# A nanobody against a Halomonas NTF2 family protein

The surface this nanobody covers takes in one face of a helix, several neighbouring strands and a loop carrying a methionine and a proline. It belongs to a nuclear transport factor 2 family protein from Halomonas.

Target: MVRDQRALIDQYVNAYNAFDIEGMLAPLHDDVEFSSVRRGERNAHVRGQTQFRHLAEHAKRLFSSRQLRVLRYDLDQTPASVDVRFCGVLEFDMPDGPRQGETVEFEGRSEFTFQEGLIRRIIDIS

Starting nanobody: QVQLVESGGGLVQPGGRLRLSCAASGFNTIDAIEQWYRQSPGTERELVAAIWGEGNLTDYGDSVKGRFTISRDNAKTTVYLEMNSLKPEDTATYYCSAYWFFIFYWGRGTQVTVSS

Structure prediction before any mutation:
Amino acid sequence: MVRDQRALIDQYVNAYNAFDIEGMLAPLHDDVEFSSVRRGERNAHVRGQTQFRHLAEHAKRLFSSRQLRVLRYDLDQTPASVDVRFCGVLEFDMPDGPRQGETVEFEGRSEFTFQEGLIRRIIDIS
Amino acid sequence: QVQLVESGGGLVQPGGRLRLSCAASGFNTIDAIEQWYRQSPGTERELVAAIWGEGNLTDYGDSVKGRFTISRDNAKTTVYLEMNSLKPEDTATYYCSAYWFFIFYWGRGTQVTVSS
Repeated sequence: MVRDQRALIDQYVNAYNAFDIEGMLAPLHDDVEFSSVRRGERNAHVRGQTQFRHLAEHAKRLFSSRQLRVLRYDLDQTPASVDVRFCGVLEFDMPDGPRQGETVEFEGRSEFTFQEGLIRRIIDIS
Repeated sequence: QVQLVESGGGLVQPGGRLRLSCAASGFNTIDAIEQWYRQSPGTERELVAAIWGEGNLTDYGDSVKGRFTISRDNAKTTVYLEMNSLKPEDTATYYCSAYWFFIFYWGRGTQVTVSS
């Protein structure tokens, strides 16, 4: 079954914003890969739904509210990508960083690769 | 402010065991994902094990699953890696790390050498 790439990305982003872990996992391939790259360095790498779930549950606990907003879709290329703005209110103090109740805001880019009509790889670049 | 200090590395024979410790300070361990990575010369760092939550959520790299166990003593703010059935290919510098959303914190590393 082939799914629209935009629909899969939107499903993932909408679930993220709803704090819906199962909704985030639904558009993902069983062998999904996730990487986070910051300033050119890979800071996190997980493989498979089990590791992804654990990372997503961790990230969910850090914020009392969060919103990932898609600013632009670039779906005519490989990998597909979206430009995003993140805004979240911290549930806990960050070590050597913002404190509980403060807002974290940044812009970034997420790259998506697809296989078998599902999201196979996500690379968050910031 | 954040500090991670590894200990317990050393020279061990194949089939042997070691216990690595990571003393963590400067953050609440329940709020972070704490991990063990390893690196041999000429290779990229490889995830060995991860622990988070109140210590009831764990994961392992494929090459160590079933042989290594990660655990945490929150009262002492220490993370452990129990390494059993050690093989020469487990030889590496082992690093303790902590992950907070988009920031990694690293220890200095401790050497494990598996050789007869």

All structures and binding effects here are computed, not measured. Numbering runs sequentially along each chain, without an antibody scheme. Mutations are always in the binder, and each candidate is compared with its parent, the best design so far.

At the outset, CDR1 and CDR2 meet the target's helix at H54 and H58, and CDR1 also reaches its loop at F92 and P95. CDR3 lies among the helix, the strands and that loop.

## The rim of the site

If the binder takes on D59H, its engagement with the target will likely be impaired. The CDR2 aspartate only grazes target Q51, yet with histidine there the model cannot place the binder reliably. So faint a contact does not explain the loss.

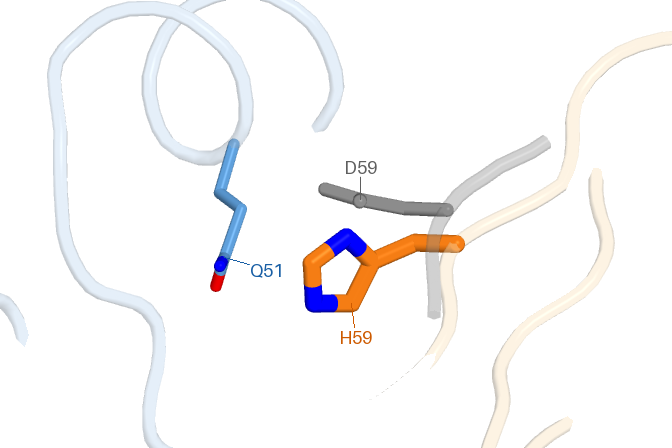
D59H beside target Q51, with the old side chain gray, the new one orange and target residues blue. Throughout, dashed lines are the polar contacts of just the one model drawn; only those that persist from model to model count as bonds in the text.

The sequence containing Y105N is predicted to bind more loosely. This CDR3 tyrosine rests on target P95 and hydrogen-bonds to its backbone, whereas the variant finds no convincing pose. Aromatic rings stack well on proline, and asparagine probably lacks both the surface and the reach.

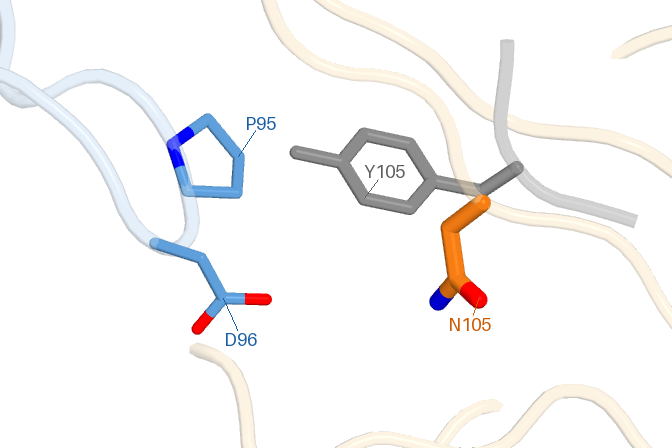
Y105N laid onto the parent's pose, with target P95 and D96.

Put simply, Y99K should leave the binder sticking much as before. The CDR3 tyrosine lies against target A44, L55 and H58, while lysine leans on N43 instead. Binder W52 picks up H58, which may offset the losses. The parent stays.

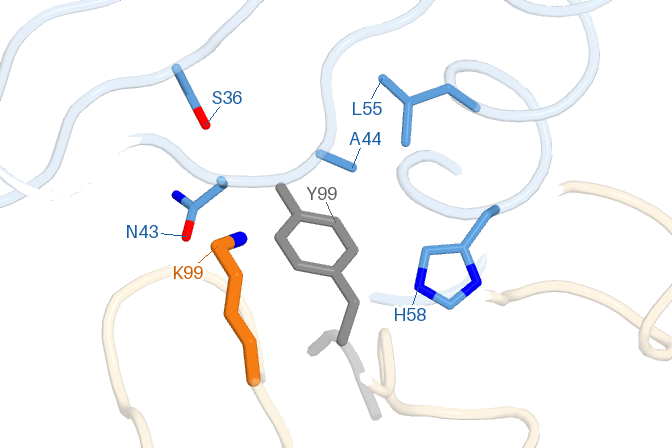
Y99K among target S36, N43, A44, L55 and H58.

## The helix face and the hydrophobic patch

With D31R and W52Y together, affinity probably rises above the parent's. In CDR1, arginine keeps the contact with target F92 and adds a hydrogen bond from its backbone to H58. In CDR2, tyrosine covers target H54 as tryptophan did, and binder D59 now touches and hydrogen-bonds to that histidine. The helix seems better held, though neither mutation can be credited alone. Both are carried forward.

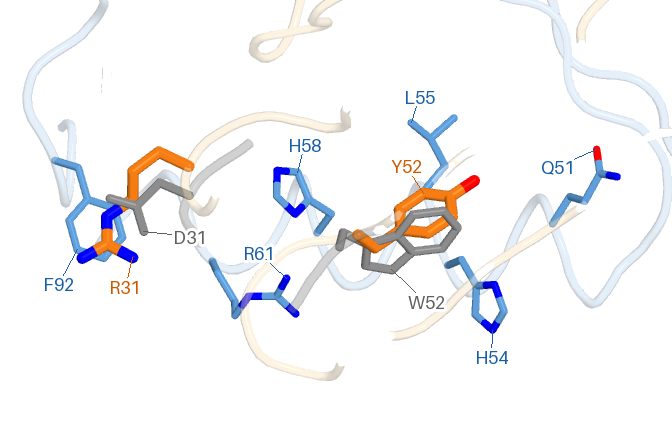
D31R and W52Y with target Q51, H54, L55, H58, R61 and F92.

It would seem that F101L with F102Y leaves predicted affinity far lower. In the parent, these CDR3 phenylalanines fill a hydrophobic patch, F101 against target F63, F86 and F106, and F102 against target M94 and F106. The variant has no dependable pose. Losing a ring or pushing a hydroxyl into nonpolar surroundings could each be responsible.

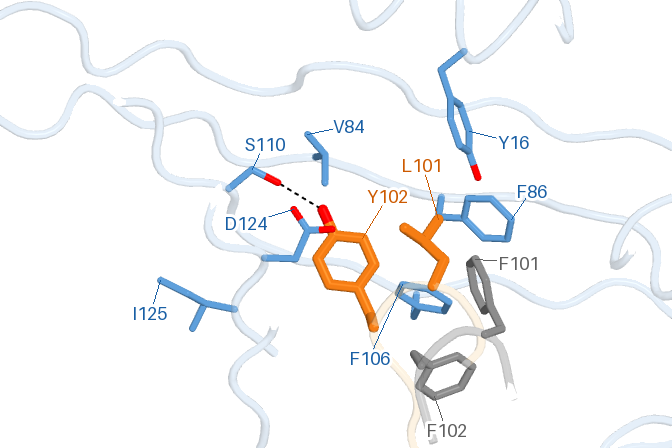
F101L and F102Y near target residues including Y16, F86 and F106.

I30L against the parent: about equivalent in the prediction. This CDR1 isoleucine only brushes target H58 and leucine makes no lasting contact, so little seems at stake. The mutation is not kept.

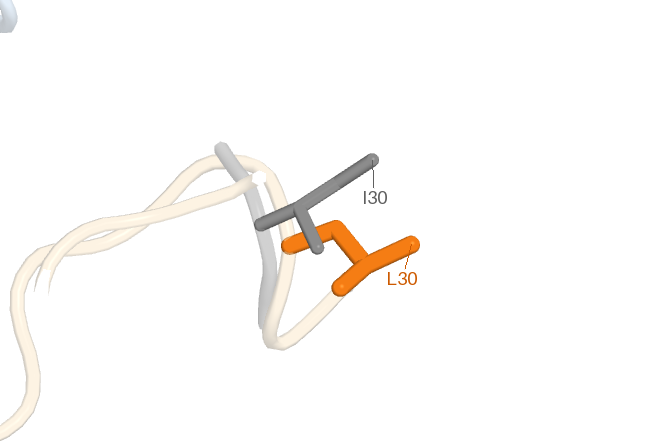
I30L, with no target residue close enough to draw.

If the binder takes on Y52T, its engagement will likely be preserved. Threonine touches target E57 in place of H54, and the pose shifts. Binder F27 leaves target P95 and binder R31 loses its bond to H58, but binder V2 and N28 find new contacts along the target's loop. This looks like an even trade, and tyrosine stays.

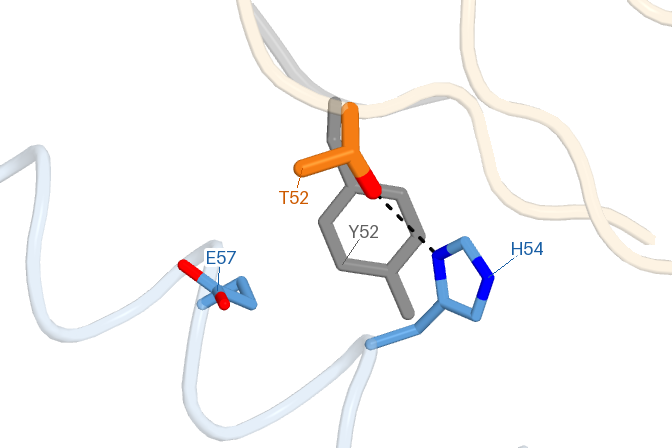
Y52T with target H54 and E57, the parent laid onto the new pose.

The sequence containing F101M is predicted to bind far more loosely. Methionine keeps target F63 and reaches L62, L90, M94 and V104, but gives up F86 and F106. Binder D59 also lets go of target H54. Hydrophobicity alone appears insufficient, and the aromatic cluster probably wants a rigid, flat partner.

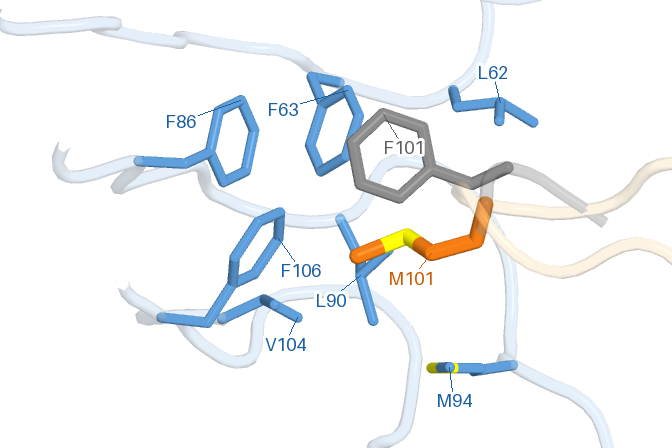
F101M among target L62, F63, F86, L90, M94, V104 and F106.

Put simply, I33Y is expected to make the binder stick much less tightly. The CDR1 isoleucine sits on target L55 and H58. Tyrosine instead reaches the strand at A44 and V46 and hydrogen-bonds to the backbone of target H45. Meanwhile binder R31 loses target F92 and binder D59 loses target H54, suggesting that the ring is too bulky to seat against the helix.

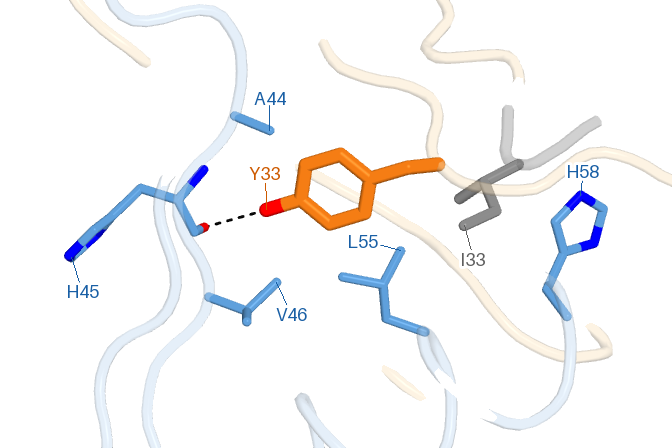
I33Y with target A44, H45, V46, L55 and H58.

The I33V variant's affinity probably climbs above the parent's. Valine retains target H58 and releases L55, while binder F102 gains target R38. A smaller branched side chain may let the binder settle more comfortably, which fits the tyrosine result. This becomes the parent.

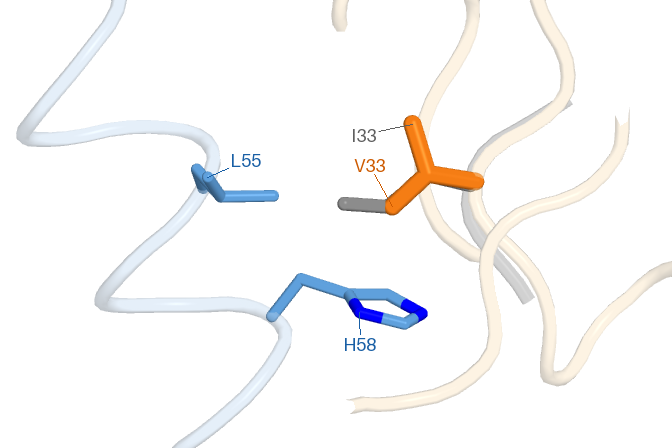
I33V beside target L55 and H58.

Y52D with Y99L would seem to leave modelled affinity far lower. Binder Y52 by now spans target H54, L55 and H58, whereas aspartate hardly reaches H54. Leucine keeps L55 and bonds through its backbone to H58, but binder F102 loses target R38 and M94. Both positions tolerated other mutations earlier, so the cause could be the new charge, the leucine or their combination.

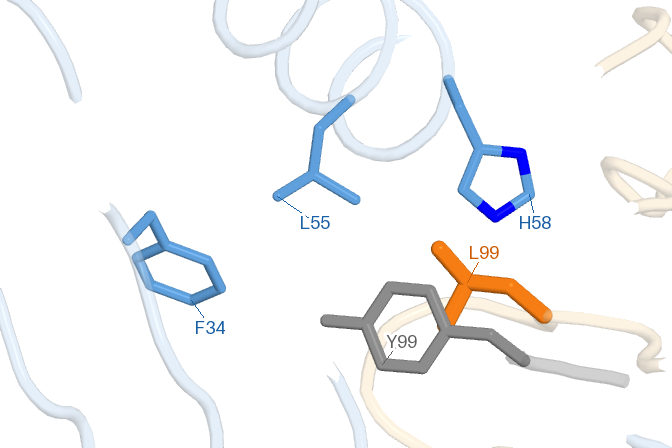
Y99L with target F34, L55 and H58.

## CDR3 between the loop and the strands

E54N with Y105D against the parent: predicted to be much weaker. Binder E54, in CDR2, has no persistent contact, while Y105 lies on target P95 and here hydrogen-bonds to D96. The variant cannot be placed with confidence. Given Y105N, I suspect the lost ring, perhaps compounded by repulsion from D96, although E54N is not tested separately.

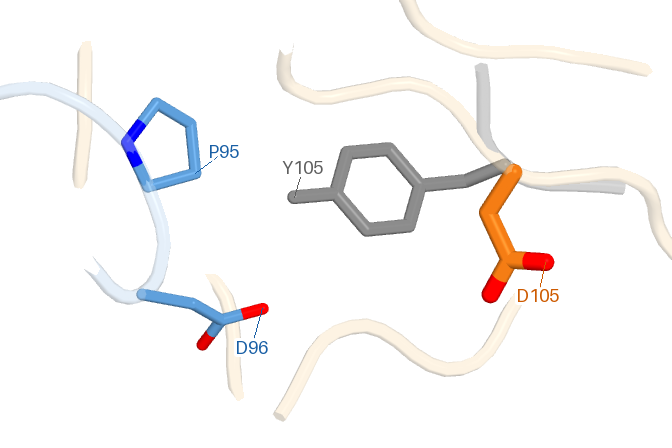
Y105D laid onto the parent's pose, with target P95 and D96.

If the binder takes on I103V, its engagement will likely be unchanged. Isoleucine presses on target M94 and valine only skims it, so the extra carbon apparently contributes little. The parent is retained.

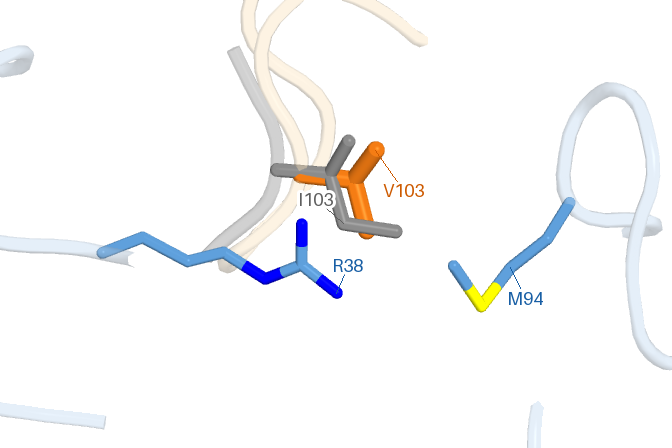
I103V near target R38 and M94.

The sequence containing F102I is computed to bind more tightly. Phenylalanine touches target R38, M94 and F106, while isoleucine concentrates on F106. Binder Y105 also regains its hydrogen bond to the backbone of target P95. A compact hydrophobe may let CDR3 sit better, and the mutation is carried forward.

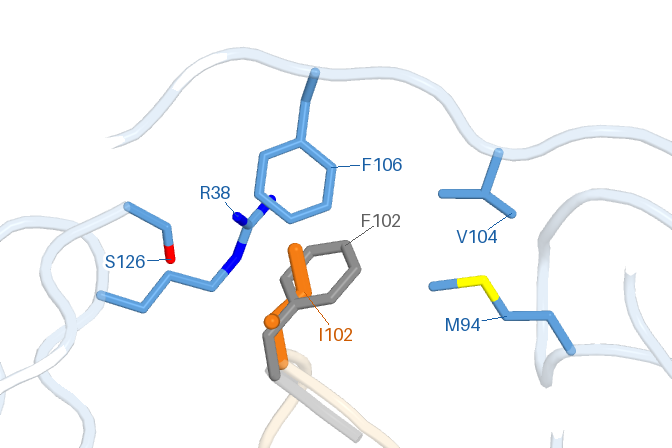
F102I with target R38, M94, V104, F106 and S126.

Put simply, F104G should make the binder stick more tightly. The phenylalanine covers target S36, N43 and A44, and glycine scarcely touches N43. Binder Y99, however, now lies against S36 and N43 and hydrogen-bonds to S36. The ring was plausibly occupying space that Y99 uses better, and glycine may also ease the loop's turn. This is the new parent.

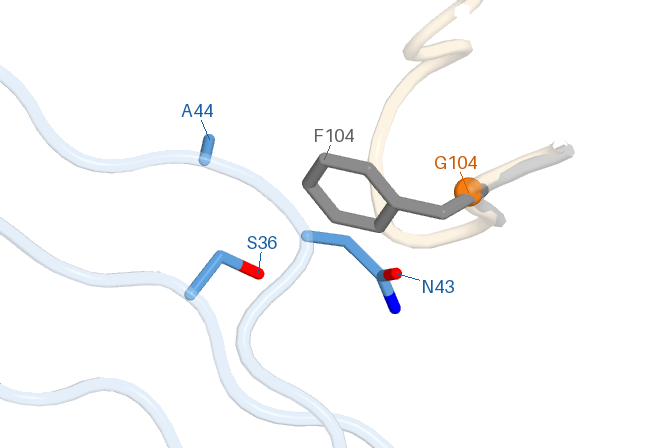
F104G beside target S36, N43 and A44.

## CDR2 and the core of CDR3

With G53Y and F101S, affinity probably sinks far below the parent's. Binder position 53, in CDR2, only grazes target H58 with either residue. Serine gives up the packing against target F63, F86 and F106 for glancing contacts, which makes it the likelier culprit.

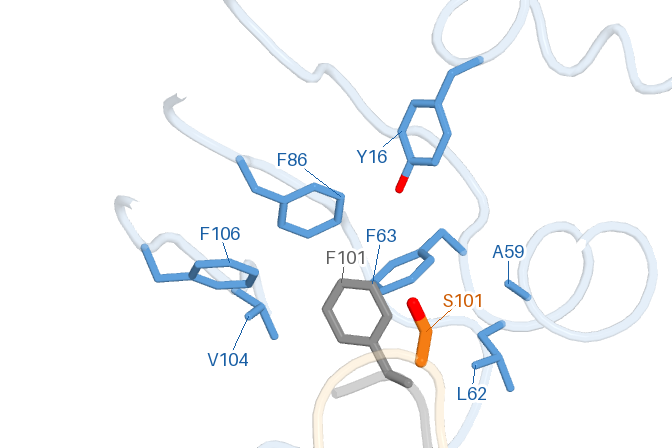
F101S among target Y16, A59, L62, F63, F86, V104 and F106.

It would seem that F101S alone also leaves predicted affinity far lower, so the loss does not require G53Y. Serine again leaves the aromatic cluster unfilled, and binder Y105 comes off target P95. New hydrogen bonds from binder R31 to the target backbone at R61 and E91 apparently cannot compensate.

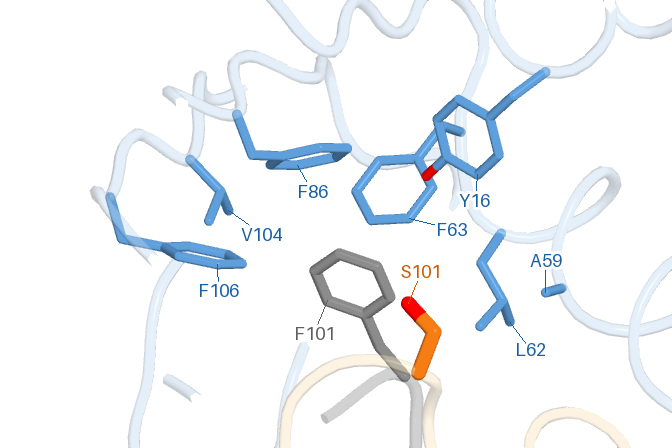
F101S with target residues including L62, F63, F86 and F106.

D59E with Y99I against the parent: much weaker by prediction. Glutamate keeps a hydrogen bond to target H54 and adds one to the backbone of Q51, although binder Y60 loses its own bond to Q51. Isoleucine retains only target A44, dropping S36, N43 and L55. Y99 may matter more now that G104 gives it room, but the two mutations cannot be separated.

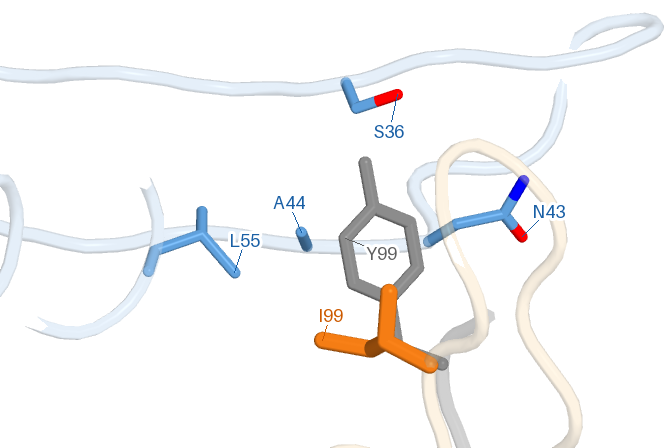
Y99I with target S36, N43, A44 and L55.

## What this target wants

The best design combines D31R, I33V, W52Y, F102I and F104G. It is predicted to bind far better than the starting nanobody, with a confidently modelled interface.

Its sequence: QVQLVESGGGLVQPGGRLRLSCAASGFNTIRAVEQWYRQSPGTERELVAAIYGEGNLTDYGDSVKGRFTISRDNAKTTVYLEMNSLKPEDTATYYCSAYWFIIGYWGRGTQVTVSS

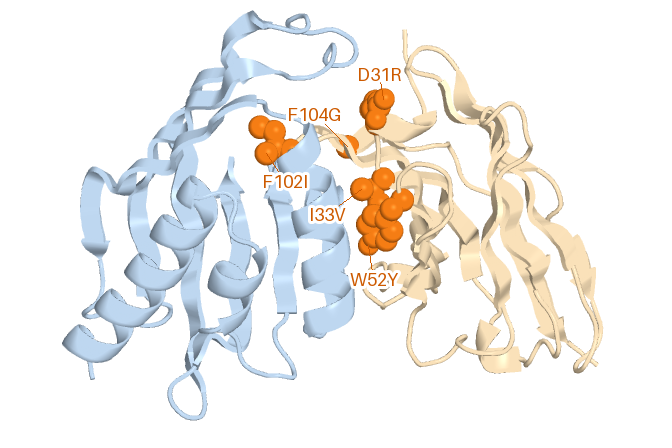
The whole complex, target pale blue and binder pale orange, with side chains that differ from the start as orange spheres.

Above all, the predictions favor phenylalanine at binder position 101, seated against target F63, F86 and F106, and tyrosine at binder position 105, on target P95. Between them, they favor compact isoleucine at binder position 102 and glycine at 104, which leaves room for binder Y99 to reach target S36.

Along the target's helix, they favor small, branched valine at binder position 33 and aspartate at 59, along with R31 and Y52, a pair introduced together. Binder positions 30 and 103 tolerate conservative mutations. Binder W100 on the target's loop, and the framework salt bridges from binder E44 and R45 to target R42 and E41, also contribute to the modelled interface but are untested.

The predictions argue against flexible or small polar side chains at binder position 101, short polar ones at 105, a bulky ring at 33 and histidine at 59. On this surface, a side chain that touches less can be the better choice when it lets its neighbours fit.